# A nanobody against an anti-sigma factor antagonist

The target was an anti-sigma factor antagonist from *Erythrobacter*.

Target sequence: MTGAELDWKTEERGSALIIAPSGRVDESTADNFKTNLIEHVKAAPANAVIDLAGIDYMSSRGLRALTLAQRAGQETDTTIVLARPNETMREILAISRYDMVFRVADTIEDAIGH

Starting nanobody, numbered sequentially rather than by an antibody scheme: EVQLLESGGGEVQPGGSLRLSCAASGFTFSLSSMSWYRQAPGKQREWVSTINAGGSTHYAESVKGRFTISRDNAKNTLYLQMSSLRAEDTAVYYCAKPDKDVGRRSAGIEYYWGQGTLVTVKP

A model of the two together, with the target as the first chain:
Amino acid sequence: MTGAELDWKTEERGSALIIAPSGRVDESTADNFKTNLIEHVKAAPANAVIDLAGIDYMSSRGLRALTLAQRAGQETDTTIVLARPNETMREILAISRYDMVFRVADTIEDAIGH
Amino acid sequence: EVQLLESGGGEVQPGGSLRLSCAASGFTFSLSSMSWYRQAPGKQREWVSTINAGGSTHYAESVKGRFTISRDNAKNTLYLQMSSLRAEDTAVYYCAKPDKDVGRRSAGIEYYWGQGTLVTVKP
Repeated sequence: MTGAELDWKTEERGSALIIAPSGRVDESTADNFKTNLIEHVKAAPANAVIDLAGIDYMSSRGLRALTLAQRAGQETDTTIVLARPNETMREILAISRYDMVFRVADTIEDAIGH
Repeated sequence: EVQLLESGGGEVQPGGSLRLSCAASGFTFSLSSMSWYRQAPGKQREWVSTINAGGSTHYAESVKGRFTISRDNAKNTLYLQMSSLRAEDTAVYYCAKPDKDVGRRSAGIEYYWGQGTLVTVKP
């Protein structure tokens, strides 16, 4: 029946946890996106890089999950950087003005802070 | 104004121990993640360890089991207990605090840095 989940990969790189979900964040996957994102952000050393390269689309519920993850990171003083949005995601972030709320990097290396 | 001041560096023989300290001011220390980085001559600065505001600790693979990060929130002080020191641990060690200000110029994670304290492990 339900089982709409995103695929999740993580990698520690220095003080950052790279969090790489894959798929489409819509009504059916938004709860999975929120719950897993918050869990990974809380597990990050000092920084969480959310790698959007595998994200095709993000609904308003997905954008709210980013805000909730940012709030959850405040408990551990975890900084969130968004990385590698495709053109669709870049437009979504710009229209929603989330590119003014989050740092957005074109590469993982830039997100970590070369 | 954020200030970070490292101390405790020095010369040590291989297998020896040192404890580094970082005195912090200008921010609410207990609410901040704190990190140690190091830079050997001619190399890029590399991450050593982080203790988050919740007290969870994380270590670079090269120092796991030998280094222990800790904090004393009452004294606004970050520590790095180093043991089983090796020649490759020779570096200037830096205390670091994440810069949480979102600026238009920065896409990545930025830090406030101390001036560093030199650790030399003699061959």

Nothing was measured in the laboratory; all structures and effects on binding were computed predictions.

## A107D

The binder's A107, in CDR3, rested against target A105 and was changed to aspartate. Predicted binding was far worse than that of the starting design, which remained the reference. The mutant could not be placed reliably on the target. A charged group probably suited this small nonpolar contact poorly.

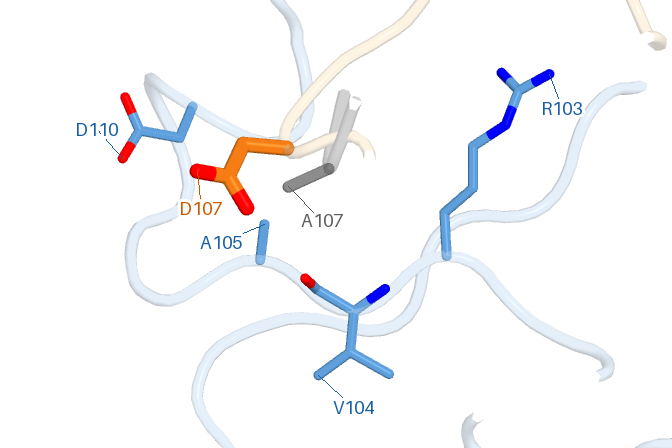
A107D near target R103, V104, A105 and D110, with the old side chain gray, the new one orange and target residues blue. Dashes in these pictures mark polar contacts in a single prediction; the text follows the consensus of the predictions, so the two can differ.

## N52T

In CDR2, N52 lay against target T76. Its replacement by threonine was predicted to reduce affinity greatly, and no dependable binding geometry emerged. Threonine branches next to the backbone and may have fitted the loop less well than asparagine.

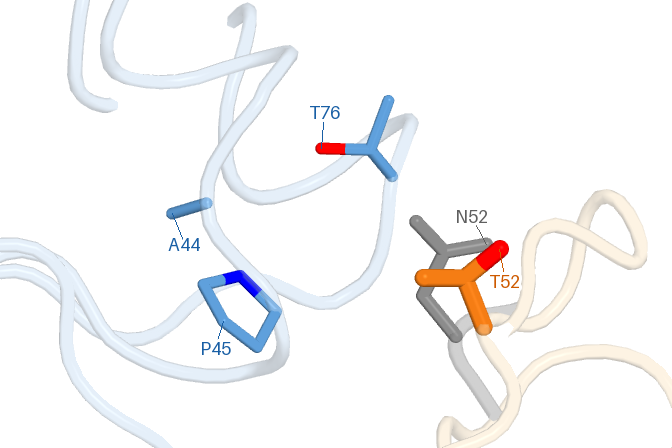
N52T beside target A44, P45 and T76.

## L31S, D99N and V102A

Before these changes, L31 in CDR1 grazed target D77. In CDR3, the backbone of D99 hydrogen-bonded to target R103, and V102 brushed target V101 and R103. The modelled complex was weaker, and its arrangement uncertain. Removing a negative charge near the arginine or trimming two hydrophobic side chains could have been responsible.

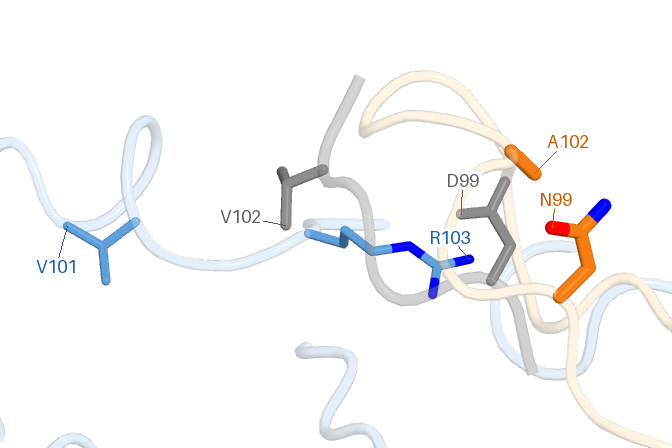
D99N and V102A with target V101 and R103.

## S32G and D99Y

This mutant replaced S32 in CDR1, which hydrogen-bonded to target D77, and D99, whose backbone bonded to target R103. The pair was predicted to lower binding sharply and gave no trustworthy placement. Glycine lacks the serine hydroxyl, and tyrosine puts bulk where a charge had been; either may have contributed.

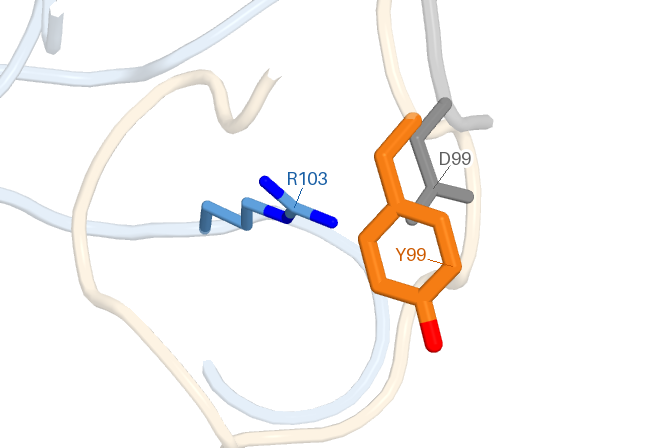
D99Y next to target R103.

## S32E

Here S32, the hydrogen-bond partner of target D77, alone became glutamate. Computed binding was worse than the reference's. The new contacts could not be established, but repulsion between neighbouring carboxylates was a plausible cause.

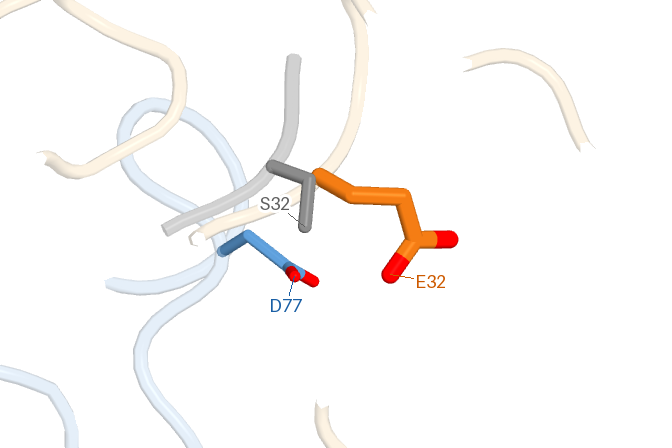
S32E next to target D77.

## L31D and H58F

L31, at the fringe of target D77, became aspartate, while H58 in CDR2, which leaned on target P45, became phenylalanine. Together they were predicted to reduce affinity, leaving the binder's position unresolved. An acid near target D77 may again have been unfavorable, although this mutant could not separate the two changes.

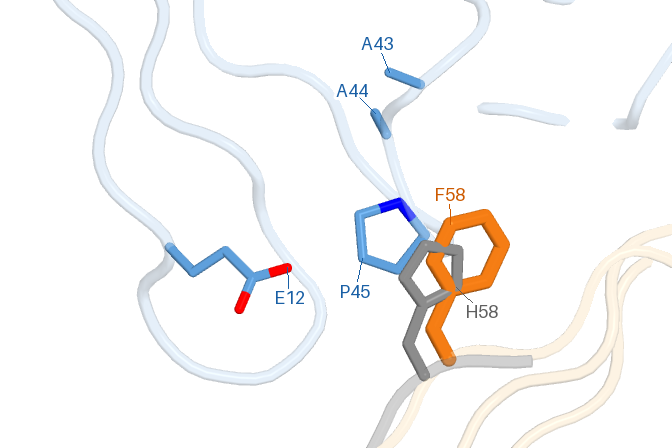
H58F with target E12, A43, A44 and P45.

## P98E

P98 in CDR3 made only glancing contact with target D77 and T79. With glutamate in its place, the predicted complex was tighter, and this mutant became the reference.

E98 hydrogen-bonded to target N47 and T79 and lay against the latter, as the binder's I109 now also did. The bonds from S32 to target D77 and from the D99 backbone to target R103 disappeared, along with the packing of K100 against target D77. Reaching polar groups that a proline side chain cannot bond to apparently outweighed these losses.

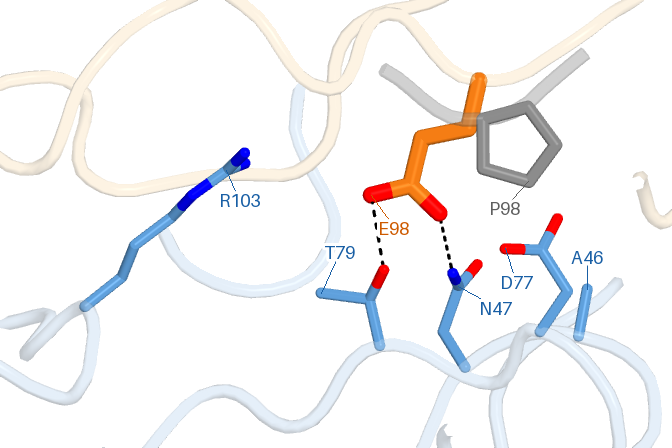
P98E among target A46, N47, D77, T79 and R103.

## R104I, I109T and E110A

All three changes fell in CDR3. I109 had nestled among target N47, T79, V81 and I112, with a main-chain bond to target A111. R104 had skimmed target M100 and V101, and E110 had skimmed target R103. The combination was expected to lower binding severely and yielded no reliable complex. Shrinking a well-packed isoleucine to a polar threonine seemed the likeliest cause, though it was not tested alone.

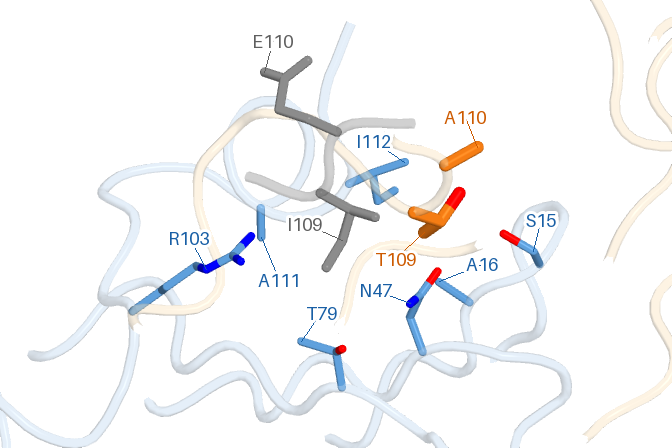
I109T and E110A laid onto the earlier design's pose, near target N47, T79, R103, A111 and I112.

## G54L and H58F

In CDR2, G54 scarcely reached target T76, and H58 rested on target P45. After their change to leucine and phenylalanine, predicted binding was better than the reference's, and both were carried forward with P98E.

L54 packed against target E75 and T76, while F58 spread across target A43, A44 and P45. Each plausibly buried more surface, so neither could take sole credit. The presence of F58 in an improved design also cast suspicion on L31D in the earlier pairing.

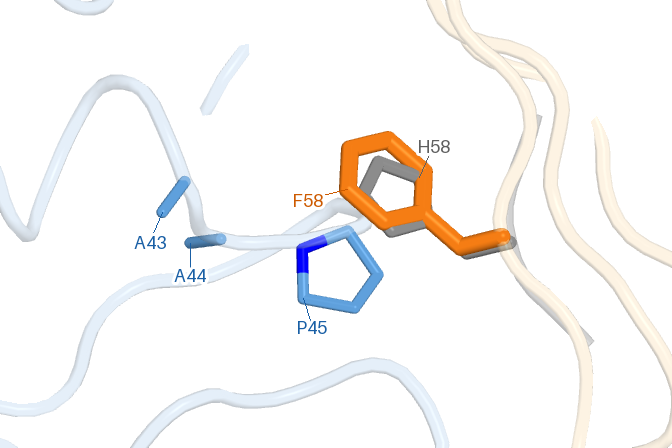
H58F against target A43, A44 and P45.

## L31M, A107S and I109M

L31 bordered target D77, A107 sat on target A105, and I109 contacted target N47, T79 and V81 while bonding to the backbone of target A111. Changing all three was computed to reduce affinity.

M31 stayed peripheral, and S107 only brushed target A105 and nearby residues. M109 touched target N47, V81, A111 and I112, but lacked the T79 contact and the backbone bond. The original alanine and isoleucine probably seated CDR3 more snugly, in keeping with the earlier changes at those positions.

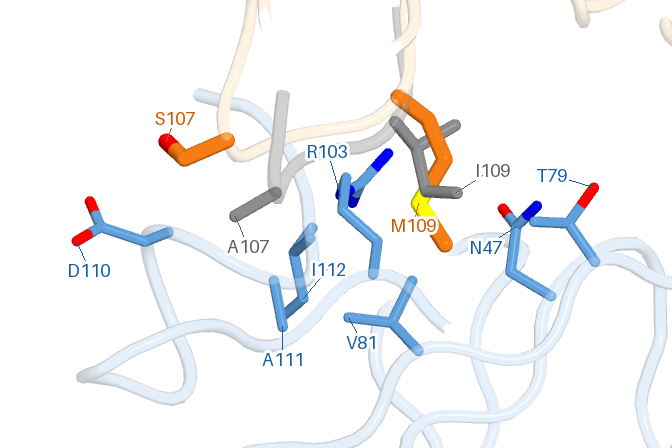
I109M and A107S with target N47, T79, V81, R103, D110, A111 and I112.

## F58I

F58 covered target A43, A44 and P45. When isoleucine replaced it, the modelled complex was much weaker.

I58 reached only target P45. Elsewhere, T50 lost that proline, and S33 and A53 lost bonds to the target backbone at D77 and T76, respectively. New contacts from Y37 to target H114 and from K100 to the backbone of target D77 did not compensate. Hydrophobicity alone appeared insufficient: this target loop seemed to favor a broad, flat ring.

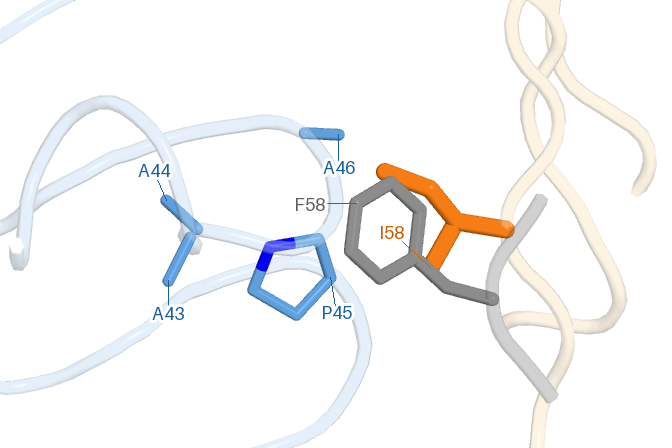
F58I beside target A43, A44, P45 and A46.

## L31D and F58H

L31, marginally in contact with target D77, became aspartate, and F58, lying across target A43 to P45, reverted to histidine. The changes were predicted to lower binding. D31 remained marginal and H58 kept only target P45, although I109 gained target I112. Both the narrower ring contact and an acid near target D77 may have counted against the mutant.

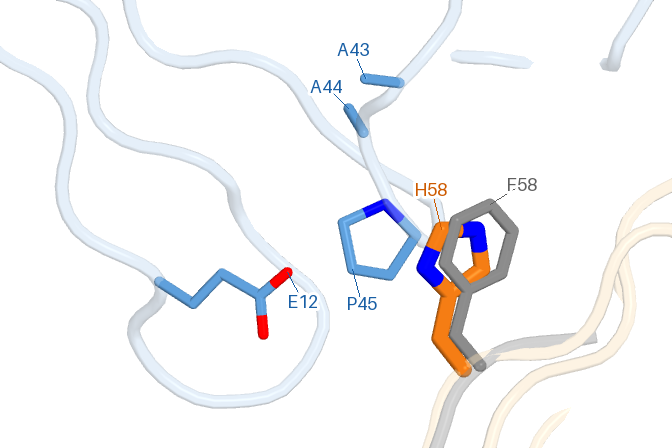
F58H with target E12, A43, A44 and P45.

## S33D and Y111F

S33 in CDR1 hydrogen-bonded to the backbone of target T76 and D77, and through its own backbone to D77. Y111 in CDR3 bonded to target S15 and N47. With aspartate and phenylalanine there, computed binding fell far below the reference's.

The binder adopted a different pose. D33 had no lasting contact, while F111 lay against target Y98 and V101 and formed a main-chain bond with target S96. Losing both hydroxyls, with a charge added near target D77, probably undermined the original arrangement.

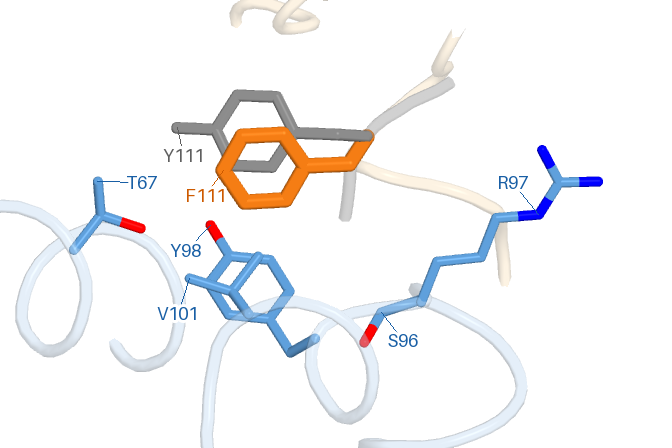
Y111F with the old binder laid onto the new pose, near target T67, S96, R97, Y98 and V101.

## L31Q and S32H

In the reference, both L31 and S32 only grazed target D77. Their change to glutamine and histidine was predicted to reduce affinity. The new residues touched that aspartate just as lightly, so the contacts did not explain the loss.

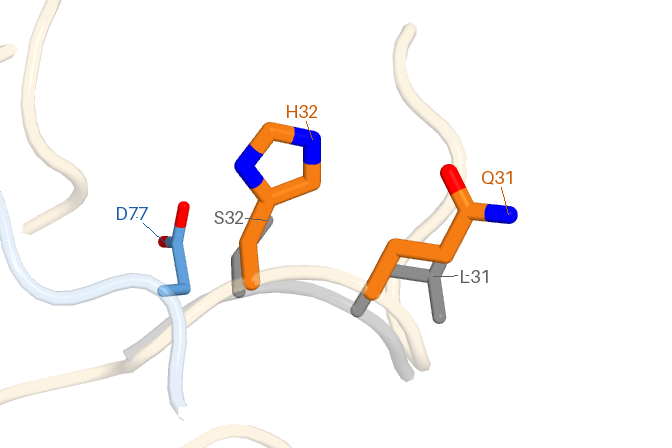
L31Q and S32H near target D77.

## N52V and S106R

N52 rested on target T76, and S106 in CDR3 lay just within reach of target R103. With valine and arginine introduced, the predicted complex was far weaker.

V52 contacted target P45 and T76, and R106 stayed at the edge of target R103. The framework residue W47 lost target P45, while I109 gained target I112. Valine branches as threonine does, so the result echoed N52T and suggested a poor fit for that shape. Repulsion between the arginines may have added to it.

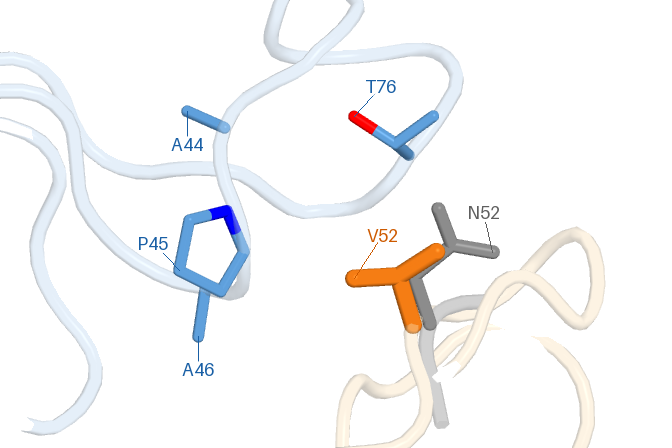
N52V with target A44, P45, A46 and T76.

## L31Y, T50Y and L54N

L31 skirted target D77; in CDR2, T50 touched target P45, and L54 lay on target E75 and T76. The three changes were expected to lower binding greatly.

Y31 remained peripheral, Y50 contacted target P45 and A46, and N54 made no persistent contact. S33 exchanged its bonds to the backbone of target T76 and D77 for one to the D77 side chain. W47 lost target P45, and I109 gained target I112. The bulky Y50 may have displaced its neighbours, compounding the loss of the leucine's packing.

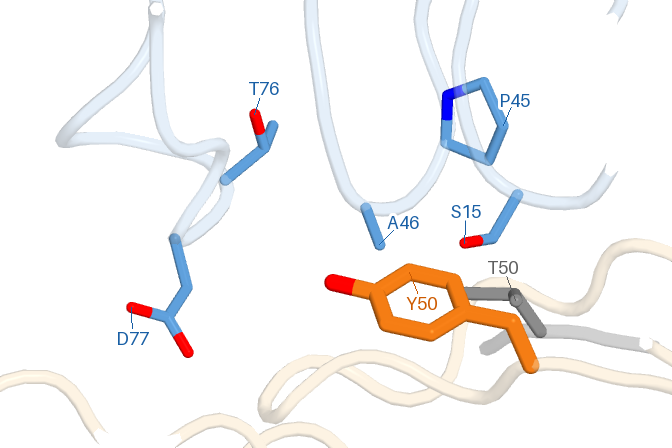
T50Y among target S15, P45, A46, T76 and D77.

## S32H

S32, lightly touching target D77, was now changed to histidine on its own. Modelled binding was worse than the reference's. H32 did pack against target D77, so the contacts offered no clear explanation. Every replacement tried for this serine, whether smaller or larger, had belonged to a poorer mutant.

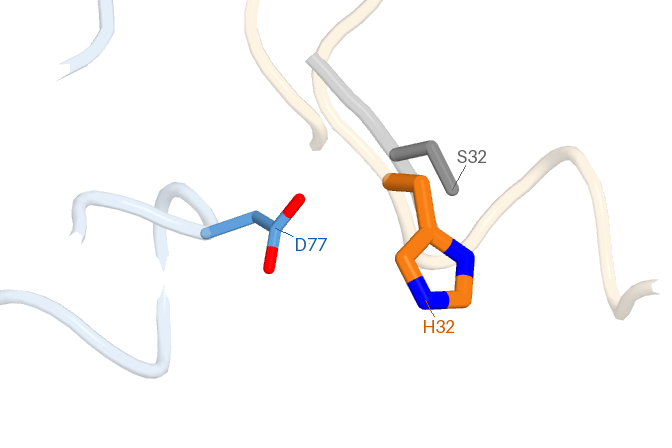
S32H next to target D77.

## S33H, M34L and S106Y

S33 hydrogen-bonded to target T76 and D77, its CDR1 neighbour M34 had no stable target contact, and S106 brushed target R103. With all three changed, the predicted complex was tighter, and the mutant became the reference.

H33 gave up the serine's side-chain bonds but packed against target A46 and D77, keeping its own backbone bond to D77. L34 stayed off the target, and Y106 remained marginal. Elsewhere, K100 and R104 bonded to the target backbone at D77 and M100, respectively, and I109 gained target I112. Histidine packing or a subtle reseating of the loops could have helped, but no change was isolated.

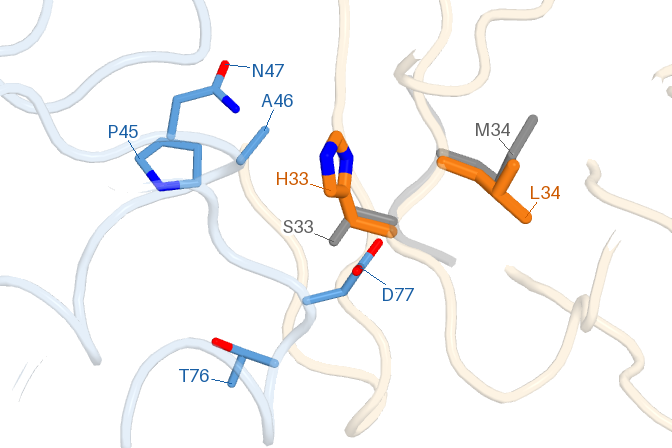
S33H and M34L near target P45, A46, N47, T76 and D77.

## The resulting design

The best design carried S33H, M34L, G54L, H58F, P98E and S106Y. It was predicted to bind far better than the starting nanobody, and its interface was modelled with confidence.

Final sequence: EVQLLESGGGEVQPGGSLRLSCAASGFTFSLSHLSWYRQAPGKQREWVSTINALGSTFYAESVKGRFTISRDNAKNTLYLQMSSLRAEDTAVYYCAKEDKDVGRRYAGIEYYWGQGTLVTVKP

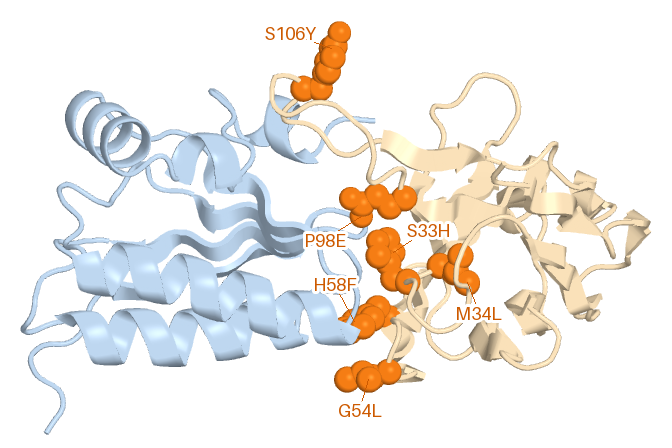
The final complex, with the target pale blue, the binder pale orange and side chains that differ from the start as orange spheres.

## What the predictions favored

The predictions favored a CDR2 that covered two neighbouring patches: phenylalanine at binder position 58 across target A43 to P45, and asparagine, alanine and leucine at 52 to 54 against target T76, the leucine also reaching E75. In CDR1, they favored serine at 32 and, in the combination tested, histidine at 33 against target A46 and D77.

In CDR3, glutamate at 98 was the only change to help when made alone; in the final model it bonded to target N47 and T79 and formed a salt bridge with target R103. The preferred loop also kept K100 paired with target D77, a small nonpolar A107 on target A105, and I109 against target V81 and I112. Y111 and the framework's Y37 supplied hydrogen bonds to target S15, with W47 packed alongside.

The predictions disfavored acids at binder positions 31 to 33 and 107, side chains branched next to the backbone at 52, and isoleucine at 58. On the less certain evidence of combined changes, they also argued against enlarging T50, replacing I109 or removing the hydroxyl of Y111.